Substitutions in a minibinder against ribosomal RNA large subunit methyltransferase E

The target was bacterial ribosomal RNA large subunit methyltransferase E.

Target sequence: MAWQQGGKFLARADYTKPDFYARKAKERGFAARSVFKLEELDRKEKLLRRGARVLDLGAAPGSWMQYAAGQVGDKGLVVGVDLKELSRPLQPNERFLQADVFELSGEELLSRFGVFDLVQSDLAPATMGDKATDHFRSIALAERALALARRLLRPGGHFLVKAFQGADFDAFARSVRGSFRTVKLKKPKGSRATSPEMYILGREFQRIEEEDDA

Starting binder: SERREQFKELIALLHKIYRLIREAANSDDPEELYREIEAALAEFDRRRRTFSDDELAALSGGNENVAENLDESFKDLRRMLRRLERRIERQQ

Predicted structure:
């Protein structure tokens, strides 16, 4: 995991171009440009503090895990989940489960790892060229991530999830708002201009009791 | 073409199933929706089987991943349906 040799970091050069972020990720030893989406969000929102426990859904090839592991340090923990395997060895503060998120048991994860401070999900479908289908598949994955977050977050924890814009996006965002004190919609600068992806950040998880009735 | 229309109908059925599952997840009484989803998934499976993978790629503009993605959607939707079923059983 070596730094790229001989280069100066670019200050504000063409970082808005698609290839800029891919090149920058490679220079810093990350597998994928998507890491800069998480880095931007973390810097602005302070998601990854030292000692934090993180669940990372859709973790392969592992760049979000790698970034998070560096931020939380050796007293923290990052648990990654993906259908695909990682192409690198784990750090001591990382764990990886090769699994389908629809097959996971939140109870088993809770029993094995305890609660988490952050659940982050970069889950997305492989696109089919049909925007409505891709949207619905994205929402299904995002709903599953939310269900896991509700079982696994400590009170006051945070939830970050990718979802594609479309017919059910607003309804899903409202569902997130039902479990968190604040909800923000984010489009990181590292996102491709043609992508319908958005990120939803739910801050400060609140257990939802029975609805207040009059 | 007729095959192109049948493909569009397959995709529309898939969209219907996703919408029904989300509606059921937000329903206090999802049992009728569960049965509707189960029937729709069975119909999707029957219609999917009438297409070869090569035909699906051709109908989607050469996208070689469409067949795999449809099959993955089917698997995911069946898992979501099983989760819904367990919820219904717990509500009894």
């Amino acid at each position: 995991m070596a730094w790229q040799q001989g280069g100066k970091f670019l200050a504000r050069a063409d970082y808005t171009k698609p290839d800029f972020y891919a090149r920058k990720a490679k220079e810093r030893g990350f597998a994928a440009r998507s890491v800069f989406k998480l880095e931007e969000l973390d810097r602005k929102e302070k998601l990854l503090r030292r000692g934090a426990r993180v669940l990372d859904l859709g973790a392969a090839p592992g760049s979000w895990m790698q970034y998070a592991a560096g931020q939380v340090g050796d007293k923290g923990l990052v648990v990654g989940v993906d259908l695909k395997e990682l192409s690198r060895p784990l750090q001591p503060n990382e764990r990886f489960l090769q699994a389908d998120v629809f097959e996971l048991s939140g109870e088993e994860l809770l029993s094995r790892f305890g609660v988490f401070d952050l659940v982050q999900s970069d889950l997305a479908p492989a696109t089919m060229g049909d925007k409505a289908t891709d949207h619905f598949r994205s929402i299904a994955l995002a709903e599953r991530a939310l269900a896991l977050a509700r079982r696994l977050l400590r009170p006051g924890g945070h939830f970050l999830v990718k979802a594609f814009q479309g017919a059910d996006f607003d309804a899903f965002a409202r569902s997130v708002r039902g479990s968190f004190r604040t909800v923000k919609l984010k489009k990181p600068k590292g996102s491709r201009a043609t992508s319908p992806e958005m990120y939803i950040l739910g801050r400060e998880f609140q257990r939802i009791e029975e609805e207040d009735d009059a | 073409s007729e095959r192109r229309e049948q493909f569009k109908e397959l995709i529309a059925l898939l969209h219907k199933i996703y919408r029904l599952i989300r509606e059921a997840a937000n329903s206090d009484d999802p049992e009728e929706l569960y049965r509707e989803i189960e029937a729709a998934l069975a119909e999707f499976d029957r219609r999917r089987r009438t297409f070869s993978d090569d035909e699906l790629a051709a109908l989607s503009g050469g996208n070689e991943n469409v067949a795999e993605n449809l099959d993955e959607s089917f698997k995911d939707l069946r898992r979501m349906l099983r989760r819904l079923e367990r919820r219904i059983e717990r509500q009894q």

Every structure and every change in binding described here came from computation, and none was measured.

1. We begin with Y18->F, in helix 1 of the binder, where the tyrosine lay against the target's F136, R137 and A140. This variant was predicted to bind worse than the starting design, which remained the reference, meaning the best design so far. Phenylalanine touched the same residues, but the binder shifted, and hydrogen bonds from its H15 to target D130 and from its N69 to the backbone of target A126 disappeared. The tyrosine hydroxyl may have helped to seat the ring, although it had no evident partner.

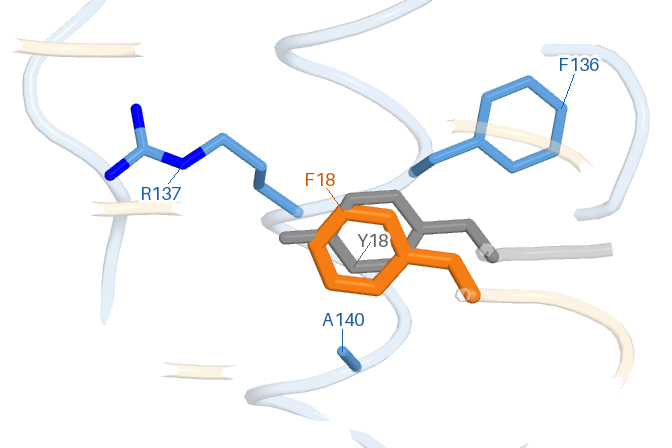
Y18->F beside target F136, R137 and A140, with the old side chain in gray, the new one in orange and target residues in blue. Each close-up shows one of several predicted models, with close polar atoms joined by dashes; the text follows the consensus of the predictions, so the two can differ.

2. R82->V, in binder helix 4, replaced an arginine that only grazed target E103. The substitution was predicted to be neutral and was not kept. Valine made no lasting contact with the target, so the arginine's brush with an opposite charge had probably been worth little.

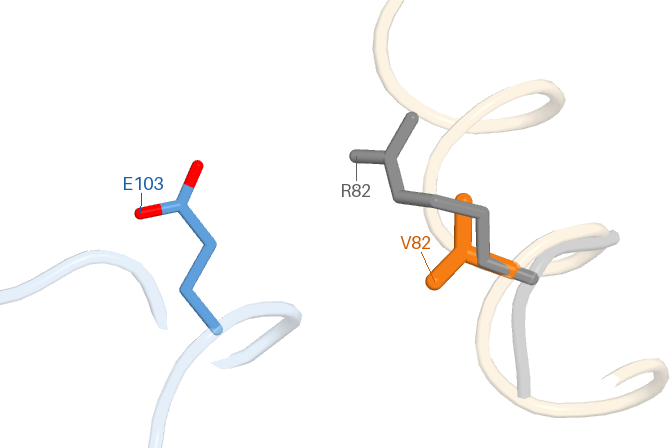
R82->V, shown with target E103.

3. Back in helix 1, N26->H changed an asparagine that had no regular partner on the target. Predicted affinity increased, and this variant became the reference. The histidine formed a hydrogen bond to target E143, while the binder's R22, a turn away, gained one to target S175 and gave up its contact with target D168. Histidine reaches a little farther than asparagine, which plausibly brought a hydrogen bond donor within range of the carboxylate.

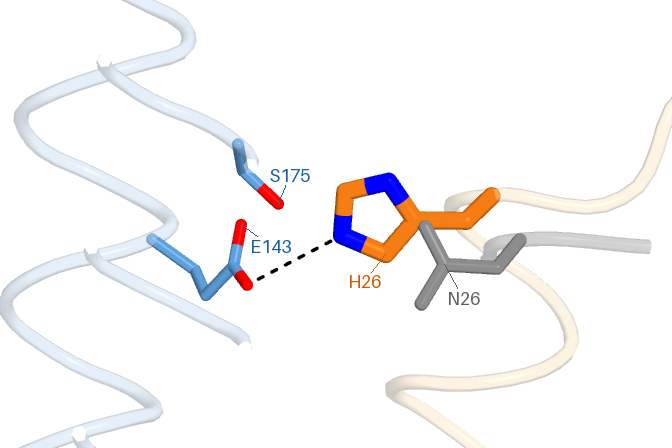
N26->H, with E143 and S175 of the target.

4. K8->Q removed a positive charge early in helix 1, at a lysine that made no consistent contact with the target. Predicted binding was essentially unchanged, and the reference kept its lysine. Glutamine found no partner either, as one might expect of a position outside the interface.

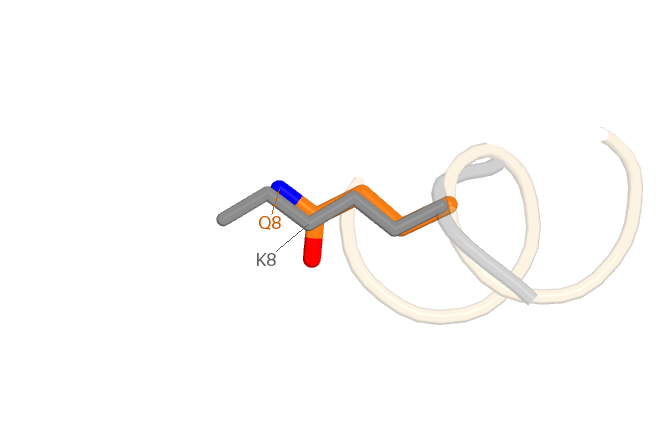
K8->Q, with no target residue near enough to be drawn.

5. Next came M80->Q in helix 4, where the methionine rested against target F102 and A140. This substitution was predicted to destabilize the complex and was set aside. Glutamine held no steady contact, and the binder moved: its N65 and V66 gained contacts along the target loop from A126 to M128, while its H15 lost contacts with target T133 and F136. A polar amide was probably a poor replacement for methionine on a surface made of a phenyl ring and a methyl group.

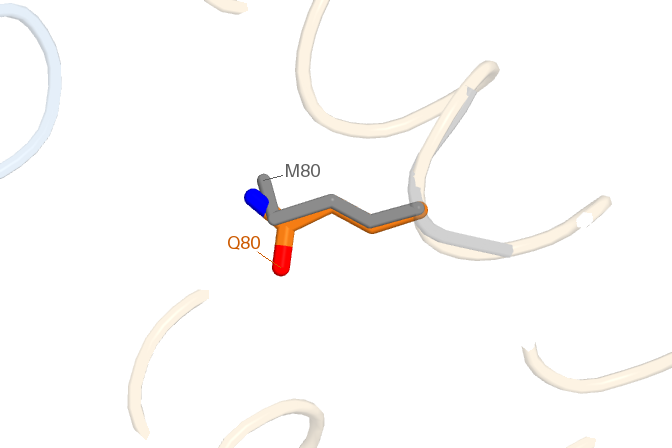
M80->Q, with the old binder laid onto the new pose and no target residue close enough to be drawn.

6. M80->E put a carboxylate in place of that same methionine against target F102 and A140. The variant was predicted to bind far worse, so methionine stayed. Glutamate still touched F102 but no longer A140. Taking water away from a charged group generally costs more than taking it from an amide, which could explain why this nonpolar patch tolerated glutamate even less than glutamine.

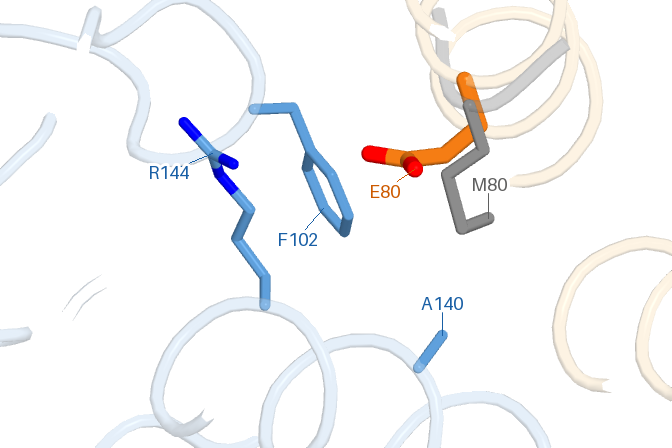
M80->E among target F102, A140 and R144.

7. With Y18->E we return to the helix 1 tyrosine that lay across target F136, R137 and A140. Predicted affinity decreased sharply, and the substitution was dropped. No reliable placement of the binder emerged, so its new contacts could not be described. Glutamate might in principle have paired with R137, but losing the broad aromatic surface probably mattered more, consistent with the smaller penalty for phenylalanine.

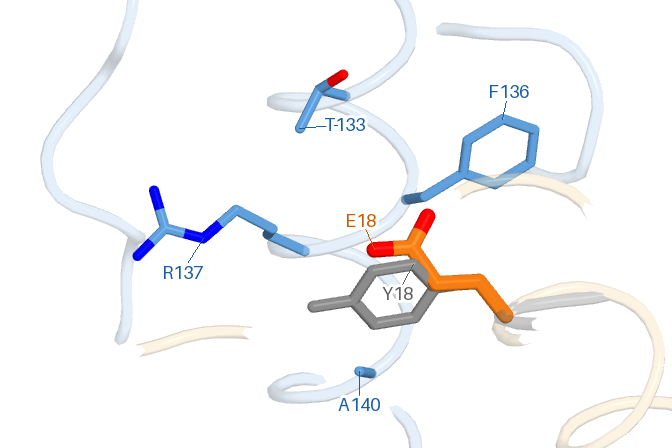
Y18->E, with the variant laid onto the earlier design's pose beside target T133, F136, R137 and A140.

8. A25->N altered the binder residue just before H26, an alanine with no persistent target contact. The substitution was predicted to be beneficial, and it joined H26 in a new reference. The asparagine had no persistent target contact either, so the contacts did not explain the gain.

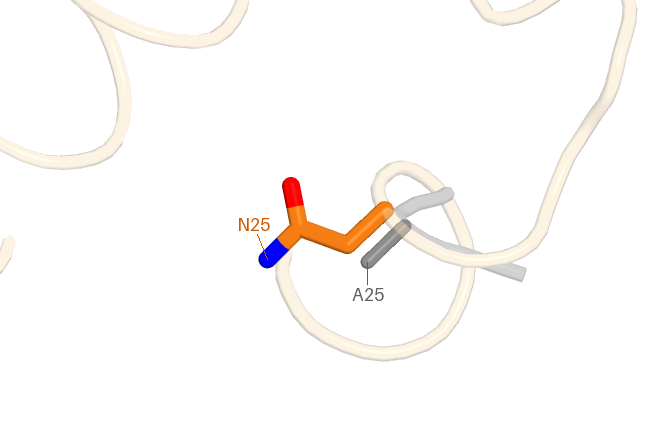
A25->N, with no target residue within drawing distance.

9. R83->K exchanged one positive side chain for another in helix 4. The arginine had donated a hydrogen bond to the backbone of target L104 and leaned against target R144, despite their like charges. The variant was predicted to bind worse and was not carried forward. Lysine retained all of these interactions, leaving no obvious cause, though its amine may have made them with poorer geometry.

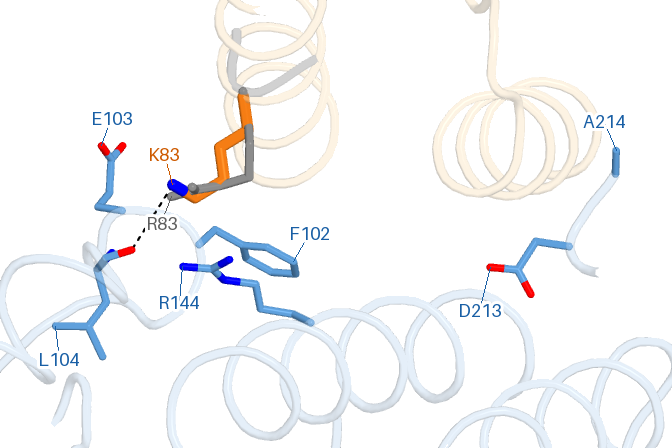
R83->K, with target F102, E103, L104, R144, D213 and A214.

10. R83->Q placed a neutral amide at the same site, where arginine had met the target's L104 backbone and R144. This was predicted to be deleterious, and the reference stood. Glutamine lost both contacts and bonded to the backbone of target F102 instead. Elsewhere, binder R82 gained a salt bridge with target E103, binder D28 came near the like charge of target E210, and binder N69 lost contact with target R137. Any relief from repulsion by R144 apparently failed to offset the other changes.

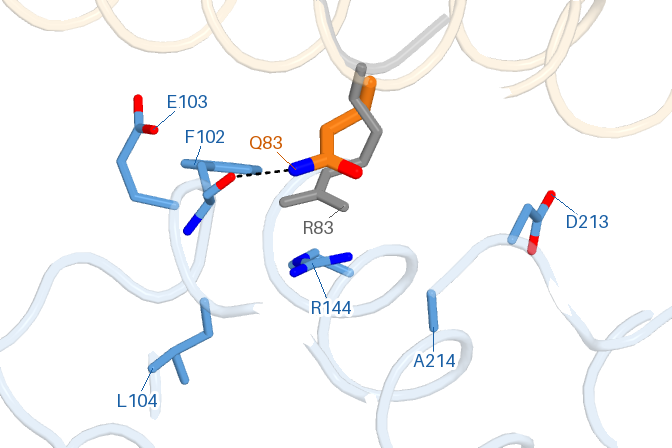
R83->Q in the neighborhood of target F102, E103, L104 and R144.

11. A turn earlier in helix 4, R79->Y replaced an arginine that lay against target D100, F102 and E103 and formed salt bridges with both acids. The substitution was predicted to destabilize the complex greatly and was discarded. Tyrosine still touched F102 and made a hydrogen bond to E103, but both salt bridges were gone, and the binder's H15 and R22 also lost contacts. A new salt bridge from binder K75 to target D100 did not make up the difference, suggesting that the positive charge was most useful where it could reach both acids.

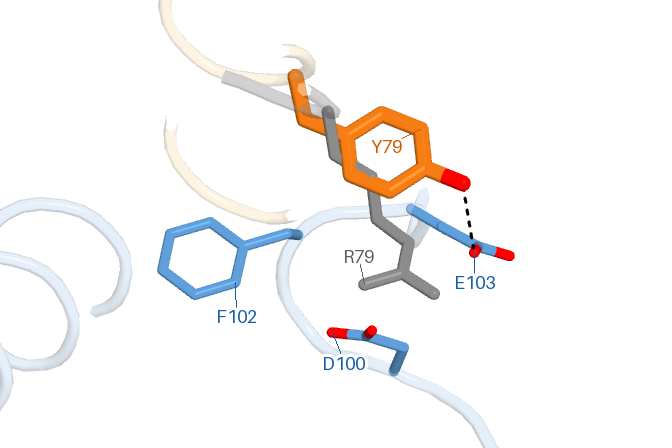
R79->Y, with target D100, F102 and E103.

12. D76->M changed a helix 4 aspartate that touched target F102 and sat near the negative charge of target D100. Predicted affinity decreased, and aspartate was retained. Methionine removed the like-charge pairing and touched both F102 and L141 of the target. However, binder R22 lost its hydrogen bonds to target S175 and the A171 backbone, and binder N69 came away from target R137. The larger side chain may have gained local packing at the expense of the fit elsewhere.

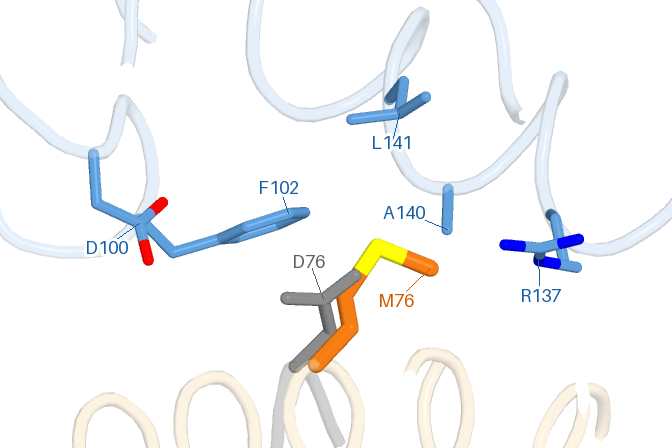
D76->M, surrounded by target D100, F102, R137, A140 and L141.

13. In helix 1, L14->M lengthened a side chain that only just reached target T133. The variant was predicted to bind worse than the reference and went no further. Methionine did settle against T133, but binder N69 lost its backbone hydrogen bond to target A126 and its packing against A126 and R137. Here too, a closer contact in one place seemed to have disturbed others.

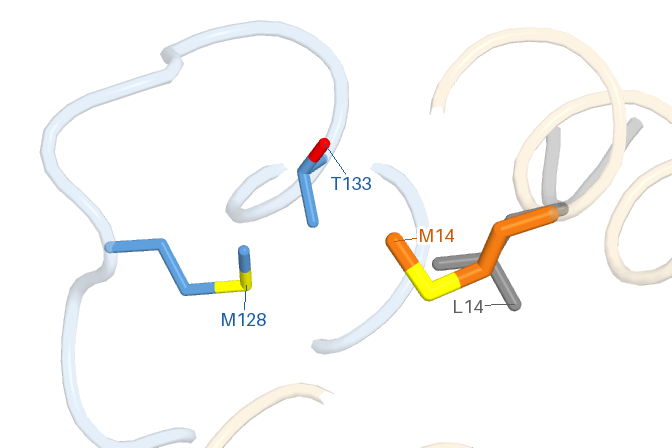
L14->M near target M128 and T133.

14. R83->N brought a short amide to the helix 4 position where arginine had bonded to the target's L104 backbone and rested beside R144. The change was predicted to be neutral, so the reference kept arginine. Asparagine formed a hydrogen bond to the backbone of target F102, just as glutamine had, and that contact could not explain why the two amides fared differently. Taken with lysine, they suggested that a positive charge here was neither necessary nor sufficient.

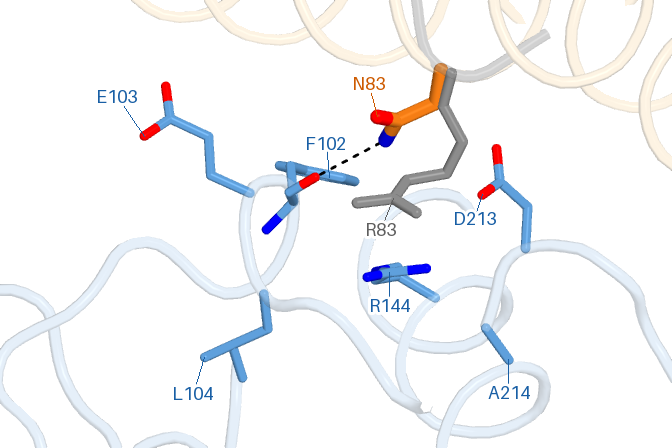
R83->N, shown with target F102, E103, L104 and R144.

15. N69->V put a small, branched, nonpolar residue into helix 4. The asparagine had made hydrogen bonds to the backbone of target A126 and T127 and had touched A126, M128 and R137. The substitution was predicted to stabilize the complex, and the variant became the reference. Valine gave up those bonds but nestled against all four residues, while binder N65 took over a hydrogen bond to the T127 backbone. Binder R22 lost its bonds to target A171 and S175, and binder L70 left target M128. Nonpolar packing, with a neighbor satisfying the backbone, probably outweighed these losses.

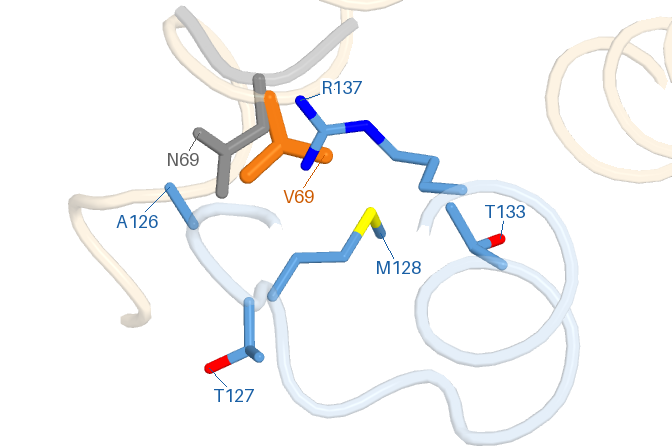
N69->V among target A126, T127, M128, T133 and R137.

16. N65->Q added a methylene group to the helix 4 asparagine that now bonded to the backbone of target T127. Predicted affinity stayed about the same, and the substitution was not adopted. Glutamine merely brushed T127, which suggested that this hydrogen bond contributed little on its own.

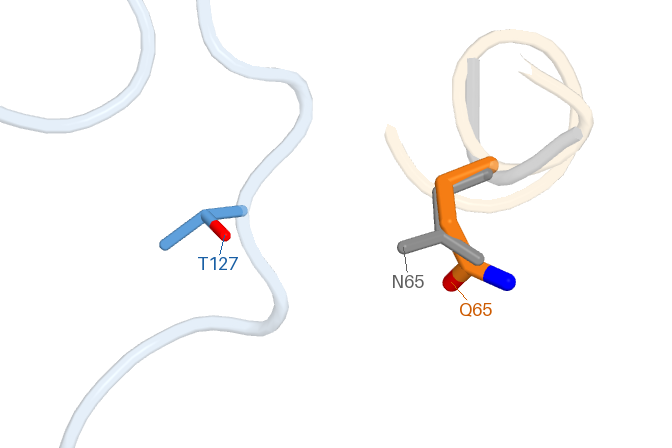
N65->Q beside target T127.

17. E72->Q neutralized a helix 4 glutamate that formed a salt bridge with target R137. The variant was predicted to bind about as well as the reference, which was left unchanged. Glutamine hardly reached R137, and binder N65 and V69 lost their contacts with target T127. Meanwhile, binder D76 formed its own salt bridge with R137, and binder R22 regained its bond to the backbone of target A171. One acid may simply have stood in for the other.

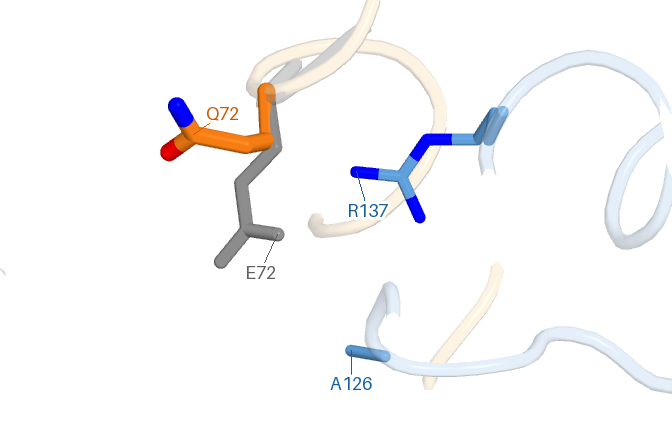
E72->Q, with target A126 and R137.

The best design overall was variant 15, which carried A25->N, N26->H and N69->V. It was predicted to bind far better than the starting design, and its interface was modelled with confidence.

Final binder: SERREQFKELIALLHKIYRLIREANHSDDPEELYREIEAALAEFDRRRRTFSDDELAALSGGNENVAEVLDESFKDLRRMLRRLERRIERQQ

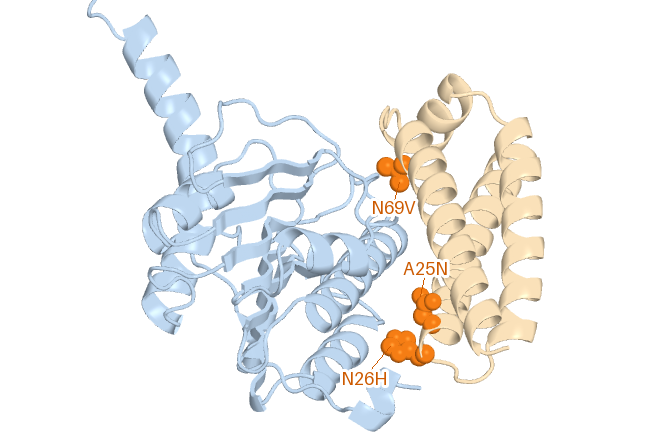
The whole final complex, with the target in pale blue, the binder in pale orange and the side chains that differ from the start as orange spheres.

So what did this target want from a binder? On binder helix 1, the predictions favored tyrosine at position 18, against target F136, R137 and A140, and histidine at 26, joining binder R22 at target E143. Asparagine at 25 was favored for no visible reason. Binder H15 made hydrogen bonds to target D130 and T133, although it was never varied.

On binder helix 4, the predictions favored valine at 69 against the target loop from A126 to M128, arginine at 79 between target D100 and E103, and nonpolar methionine at 80 over target F102 and A140. Aspartate was preferred to methionine at 76, and arginine or asparagine to lysine or glutamine at 83. Binder positions 8, 65, 72 and 82 each tolerated the one substitution tried.

Above all, the predictions argued against an acid at binder position 18 or 80 and against trading the arginine at 79 for tyrosine. They also disfavored methionine at 14 or 76, where added local packing came with lost contacts elsewhere.